The target is a chorismate lyase from Moraxellaceae: MQNQPMPPKIFSHLPNELHHTKLASWLVANGSLTAKIEQFSAQKLIVKPTFEGRQMLTLPEIKQLQLPMRPHSAWVRESLLFGKAGESAWIKARSVFGFHILSGKGRKLANLGQCPIGYVIFARPCAVLVNRHYQLTADGWQRQSVYRWYGKHLLISEIFLSDFVDKYLS

The starting binder is a 113-residue nanobody: DVQLVESGGGLVQPGGSLRLSCAASESLPSIPNVAWYRQGPGEQRELVAVITRYGRARYADSVKGRFTISRDNAKNMVYLLMSNLRPEDTAVYYCNRSERSPWGQGTQVTVSS

The predicted pose of the binder on its target:
């Protein structure tokens, strides 16, 4: 499926206003965000799961995963990521993956607990970035990455929370 | 539970200006971000502007350079100053702390000659 023009609020490339910002290098970074955070903070990432289970997908998620335009459900995991002890969360993360990956080689994704998803999908085999979009949200800039892993697609949405960005990446 | 109440909408001619107000029912400083959204006729609600606890503002491309968001923590108020208004700015405007928080009634802005 070809990339389509995104609605005015969703970008298929980094918006020009973000070029030359410290945040830009985080939004476009390949590979494990967990590793980047831990290298930056010199501390282990703390993951606080806030939701995990079956959920109906939003219309933007259906479009980004290039699924048929009808209702879909998936396994969803939401977490807050803390880069430094005693600080507010740095990232609000939402991972979406289909049940077919959970019934096969990716079944451990349903049982991560406090394990960062990046430790699993960027190990062996390593997930491959297929597409990424950016969106300004009320909580901060969001990147939404579609990965291919074990031949299936999953979506990881990460909001770079404004307290983190304002303190460290402005 | 903090409630945000919109006001200040009205009818204005193209090129005109209008200031919207968002009154917080209690401590605004406890809210990291406040955002203005709008929903035009038959359209989905869209983000317009965001202001952080530290006063950093961000804007949708469609309003950049014309709208200014500001935050007065002492008065528990957030404002949206809209300048050089266009007919496509016609919408119900909402302030909210996140898309998952309850929405208020909004305030109607109509830009028409």
């Amino acid at each position: 499926m070809q990339n389509q023009p995104m609605p005015p609020k969703i970008f298929s490339h980094l918006p020009n206003e973000l070029h030359h910002t410290k945040l830009a290098s985080w939004l476009v970074a390949n590979g494990s965000l967990t590793a980047k955070i831990e290298q930056f903070s010199a501390q282990k990432l703390i993951v606080k799961p806030t939701f995990e289970g079956r959920q109906m997908l939003t219309l933007p998620e259906i479009k980004q995963l290039q699924l048929p335009m009808r209702p879909h459900s998936a396994w969803v995991r939401e977490s807050l990521l803390f880069g430094k002890a005693g600080e507010s969360a740095w990232i609000k993360a939402r991972s979406v993956f289909g049940f077919h990956i959970l019934s096969g080689k990716g079944r451990k994704l349903a049982n991560l607990g406090q394990c960062p998803i990046g430790y699993v999908i960027f190990a062996r085999p390593c997930a491959v970035l297929v597409n990424r979009h950016y969106q300004l949200t009320a909580d901060g800039w969001q990147r939404q990455s579609v990965y291919r892993w074990y031949g299936k697609h999953l979506l990881i949405s990460e909001i770079f929370l404004s307290d983190f960005v304002d303190k460290y990446l402005s | 539970d903090v409630q945000l109440v919109e006001s200040g909408g009205g009818l204005v001619q193209p090129g005109g200006s209008l200031r919207l107000s968002c009154a917080a029912s209690e401590s605004l400083p406890s809210i990291p971000n406040v955002a203005w959204y709008r929903q035009g006729p038959g359209e989905q609600r869209e983000l317009v502007a965001v202001i952080t606890r530290y006063g950093r503002a961000r804007y949708a491309d469609s309003v950049k350079g014309r709208f200014t968001i500001s935050r007065d923590n002492a008065k528990n108020m957030v404002y949206l100053l809209m300048s050089n208004l266009r007919p496509e700015d016609t919408a119900v405007y909402y302030c909210n702390r996140s898309e998952r928080s309850p929405w208020g009634q909004g305030t109607q802005v109509t830009v028409s000659s």

The site takes in a strand and loop of the target around Leu136, Thr137 and Ala138, a helical stretch carrying Ser162, Asp163 and Asp166, and residues nearer the N-terminus, such as Phe11 and Glu17. The nanobody meets it largely through CDR2 and its framework. Numbering runs sequentially along each chain, without an antibody scheme. Every structure and binding outcome here comes from computation, and none has been measured.

The first design puts tryptophan in place of Val50, a binder residue in CDR2 that rests against the target's Ala138. The predicted annotation for this swap is strongly affinity-reducing. The model can no longer place the nanobody with confidence. The likely reason is that a spot suited to valine has no room for an indole ring.

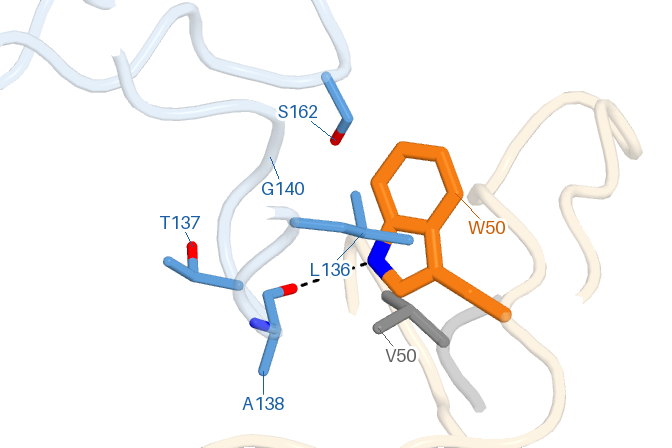
Tryptophan (orange) in place of Val50 (gray), with the target's Leu136, Thr137, Ala138, Gly140 and Ser162 in blue. Throughout, dashed lines are the polar contacts of just the one model drawn; some don't hold up in repeat predictions, and the text doesn't count them.

Next comes phenylalanine in place of Tyr54, whose ring lies against the target's Asp163 and Asp166. The thing to know about this swap is that it leaves the predicted interaction about where it was. Phe54 touches only Asp166, while the binder's Leu47 picks up Ala138. The tyrosine's hydroxyl appears to add little, and the starting design remains the current lead.

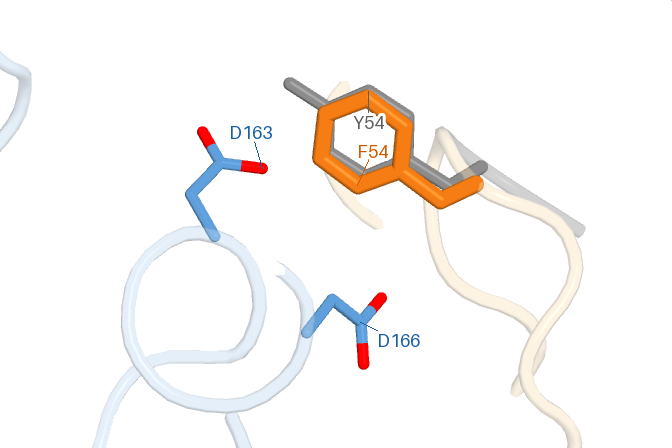
Phenylalanine in place of Tyr54, with the target's Asp163 and Asp166.

Also in CDR2, Arg56 leans on the target's Asp166, and this design has tryptophan in its place. My guess, going by the prediction, is that the swap weakens binding a great deal. No reliable pose emerges. Trading a flexible, positive side chain for a rigid, neutral one probably suits this acidic helix poorly, though bulk and charge can't be separated here.

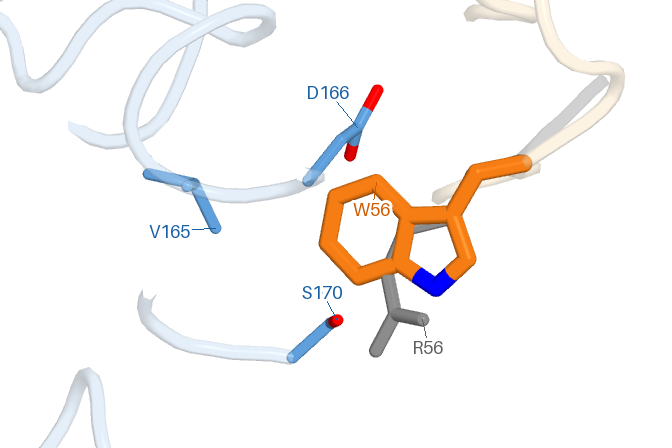
Tryptophan in place of Arg56, with the target's Val165, Asp166 and Ser170.

Over in CDR3, threonine goes in place of Arg100, which forms a salt bridge with the target's Glu78. I'm flagging this one as probably indistinguishable from the current lead in predicted binding. Thr100 makes no lasting contact, and the binder's Arg56 gains a hydrogen bond to the target's Ser170. The lost bridge may be worth little, as is common for charge pairs exposed to water.

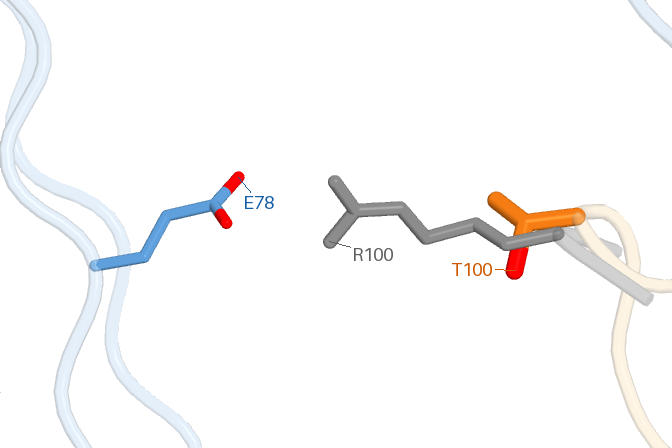
Threonine in place of Arg100, with the target's Glu78.

Another design has histidine in place of Arg100, the same partner of Glu78. Per the model, this probably leaves recognition of the target intact. His100 also has no consistent contact, and this time nothing is gained elsewhere, which strengthens the case that the bridge is dispensable. The current lead keeps its arginine.

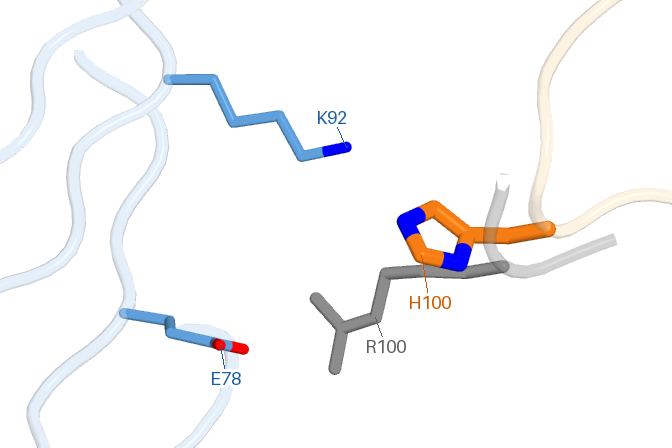
Histidine in place of Arg100, with the target's Glu78 and Lys92.

Back in CDR2, Thr52 sits against the target's Ser162 and Asp166 and hydrogen bonds to the latter. Putting serine in its place seems to help predicted binding. Ser52 keeps the hydrogen bond but gives up the packing, and the binder's Asn33 loses its bond to the backbone of Ala138. Those losses don't explain a gain, but perhaps the hydroxyl fits more easily without threonine's methyl group. This design becomes the current lead.

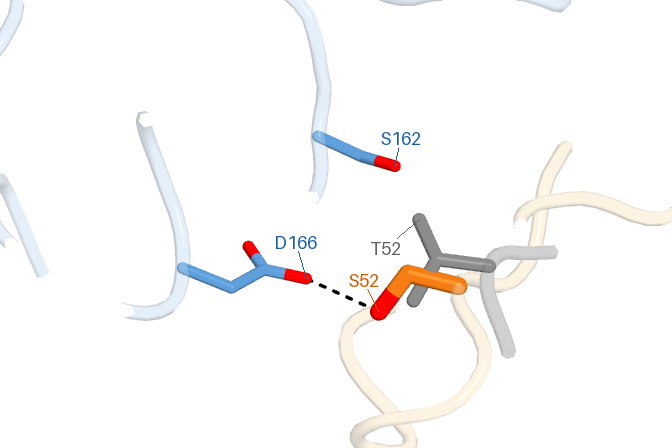
Serine in place of Thr52, with the target's Ser162 and Asp166.

With Ser52 carried forward, the next swap is histidine in place of Asn33, a CDR1 residue that hydrogen bonds to the target's Ser162. The computed annotation is sharply affinity-reducing, and the complex has no dependable pose. Histidine can form hydrogen bonds too, but its ring may be too large or wrongly angled to stand in for a small amide.

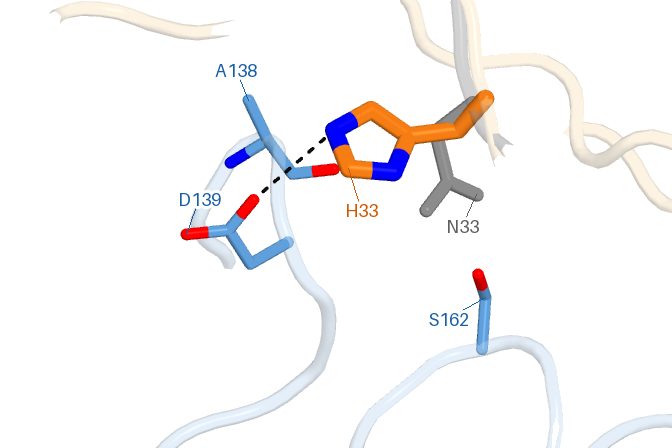
Histidine in place of Asn33, with the target's Ala138, Asp139 and Ser162.

Next door, glutamine goes in place of Pro32, which only grazes the target's Ser162 and Asp163. What to know here is that the swap weakens the predicted interaction. Gln32 does touch and hydrogen bond to Asp163, and Asn33 regains the Ala138 backbone. However, the binder's Arg45 loses a backbone-to-backbone hydrogen bond with the target's Met6. Proline restricts the shape of a loop, and that may be worth more than the new contacts.

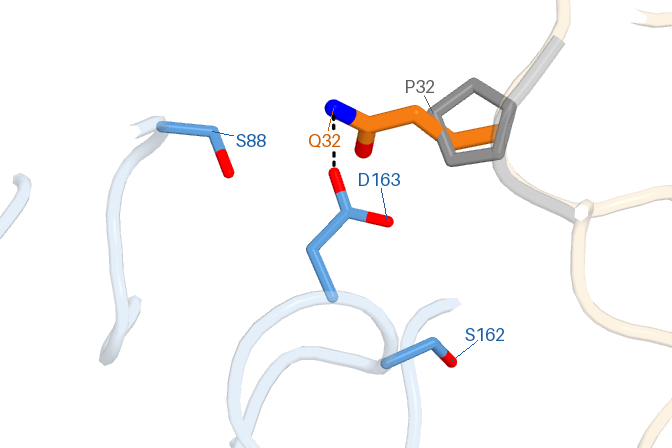
Glutamine in place of Pro32, with the target's Ser88, Ser162 and Asp163.

Now lysine goes in place of Tyr54, which in the current lead rests on the target's Asp166. My guess from the model is that this strengthens binding. Lys54 lies against the same aspartate, while the binder's Arg56 shifts from Asp166 to Val165. No salt bridge appears for the lysine, so the benefit may be a more general attraction to the acidic helix, something neither tyrosine nor phenylalanine offers. The current lead now carries Ser52 and Lys54.

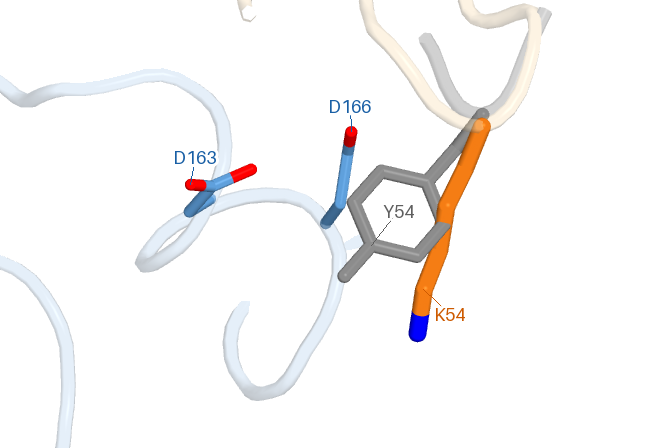
Lysine in place of Tyr54, with the target's Asp163 and Asp166.

Further along CDR2, Arg58 lies against the target's Leu136. With lysine in its place, I'd flag predicted binding as probably no different from the current lead's. Lys58 touches Trp141 as well as Leu136, and the binder's Arg56 leaves Val165 for Asp166 and a hydrogen bond to Ser170. One long, positive side chain seems about as suitable as another on this hydrophobic patch, and the swap is not kept.

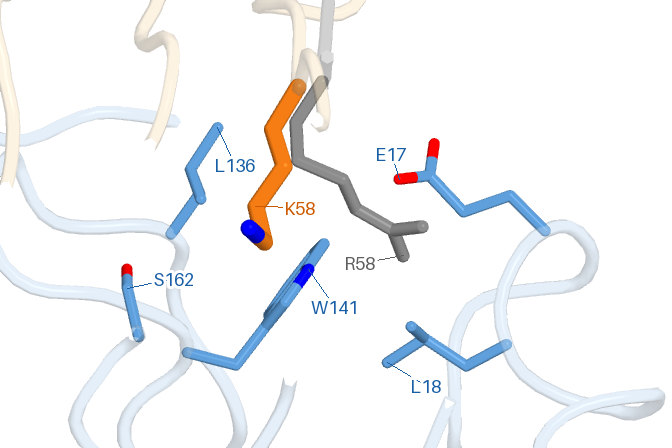
Lysine in place of Arg58, with target residues including Leu136 and Trp141.

The next design has phenylalanine in place of Asn33, the hydrogen-bond partner of the target's Ser162. Per the model, this probably impairs recognition severely. As with histidine, the nanobody finds no convincing placement. Both rings are larger than asparagine, so crowding is a plausible shared cause, and phenylalanine's side chain can't supply the hydrogen bond either.

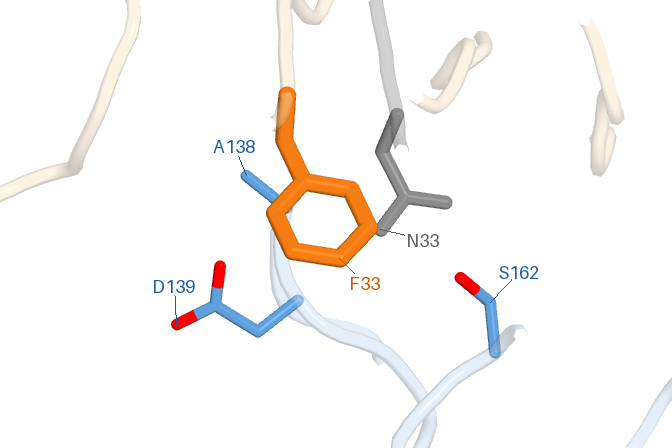
Phenylalanine in place of Asn33, with the target's Ala138, Asp139 and Ser162.

In CDR2, Arg53 forms a salt bridge with the target's Asp163. Aspartate in its place seems to hurt predicted binding badly, leaving no trustworthy pose. The swap removes the bridge and would put a negative charge by an acidic helix, so repulsion is a likely contributor. A charge reversal can't tell us how much the bridge alone is worth.

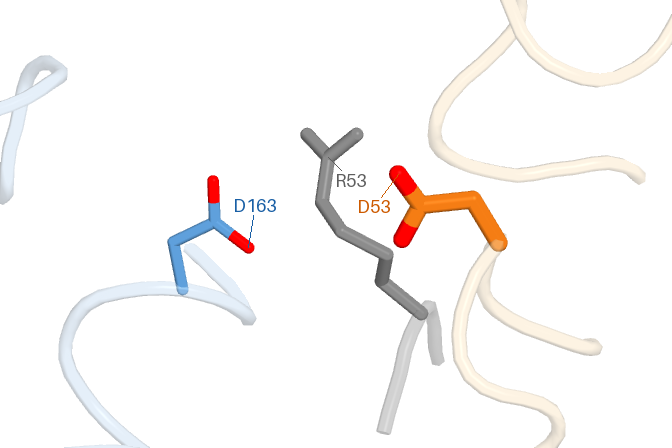
Aspartate in place of Arg53, with the target's Asp163.

Then comes valine in place of Ser52, whose hydroxyl bonds to the target's Asp166. Its predicted annotation is heavily affinity-reducing, with the binding pose left uncertain. Valine is shaped much like the original threonine but has a methyl where the hydroxyl was. Together, the three residues suggest that this position needs the hydroxyl and prefers little bulk around it.

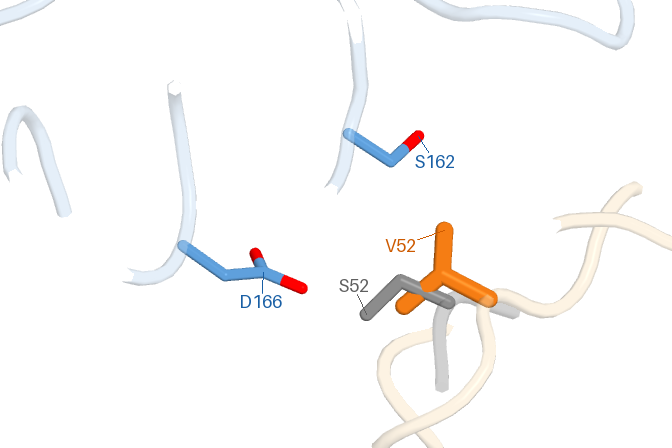
Valine in place of Ser52, with the target's Ser162 and Asp166.

This design puts arginine in place of Pro32, which has no stable target contact in the current lead. The thing to know is that it greatly weakens the predicted interaction. Arg32 forms a salt bridge with the target's Asp163, and Asn33 again reaches the Ala138 backbone. Meanwhile the binder's Arg56 loses Val165, and its Asp61 loses both a salt bridge with Lys9 and an unfavorable closeness to Glu17. As with glutamine, a local gain comes with distant losses, hinting that replacing the proline changes how the whole nanobody sits.

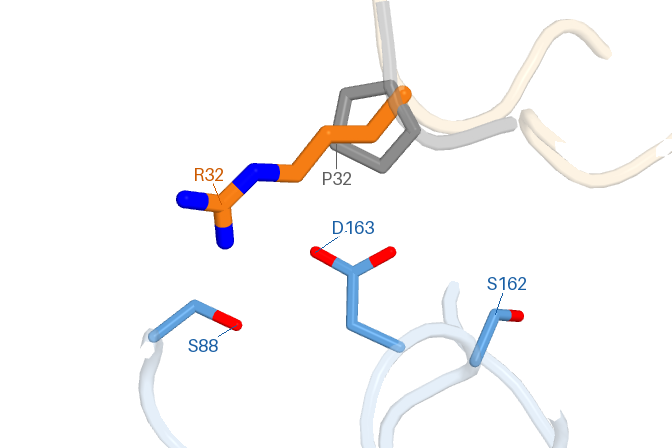
Arginine in place of Pro32, with the target's Ser88, Ser162 and Asp163.

Methionine in place of Arg58 changes the residue lying against the target's Leu136. My guess, based on the computation, is that it strengthens binding substantially. Met58 nestles against Leu136 and Trp141. The binder's Asn33 adds hydrogen bonds to the backbones of Ala138 and Asp139, and its Leu47 gains contact with Ala138. Lysine also reaches Trp141, without benefit, so the likely advantage is covering the hydrophobic patch with an uncharged side chain, which may let the neighbors settle closer. This design becomes the current lead.

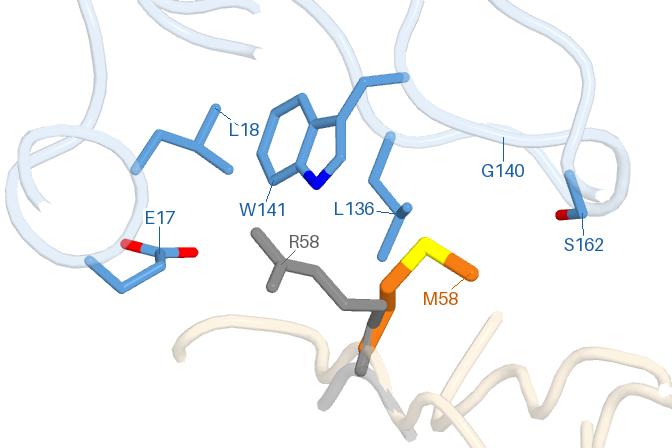
Methionine in place of Arg58, with target residues including Leu136, Gly140 and Trp141.

The best design overall carries Ser52, Lys54 and Met58, all in CDR2. It has a confidently modelled interface and is predicted to bind far better than the start.

Its sequence is: DVQLVESGGGLVQPGGSLRLSCAASESLPSIPNVAWYRQGPGEQRELVAVISRKGRAMYADSVKGRFTISRDNAKNMVYLLMSNLRPEDTAVYYCNRSERSPWGQGTQVTVSS

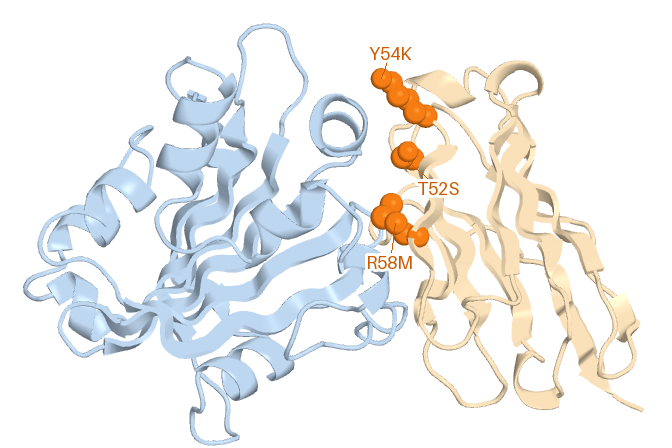
The whole final complex, with the target pale blue, the binder pale orange, and the side chains that differ from the start as orange spheres.

The predictions favor different chemistry on neighboring parts of this target. Its Leu136, Ala138 and Trp141 suit nonpolar binder residues: Leu47, a compact Val50 and a flexible Met58. Its acidic helix suits positive side chains, with Arg53 at Asp163 and both Lys54 and Arg56 at Asp166, along with the small hydroxyl of Ser52. Asn33 links the two regions, bonding to Ser162 and the backbones of Ala138 and Asp139. Framework contacts from binder residues 44 to 46, Asp61 and Lys64 hold the target's N-terminal region, though no swap tests them, and Arg100 appears replaceable.

The predictions argue against rings at binder positions 33, 50 and 56, a negative charge at 53, and losing the hydroxyl at 52. They also favor keeping Pro32, even though its replacements make more direct contact with the target.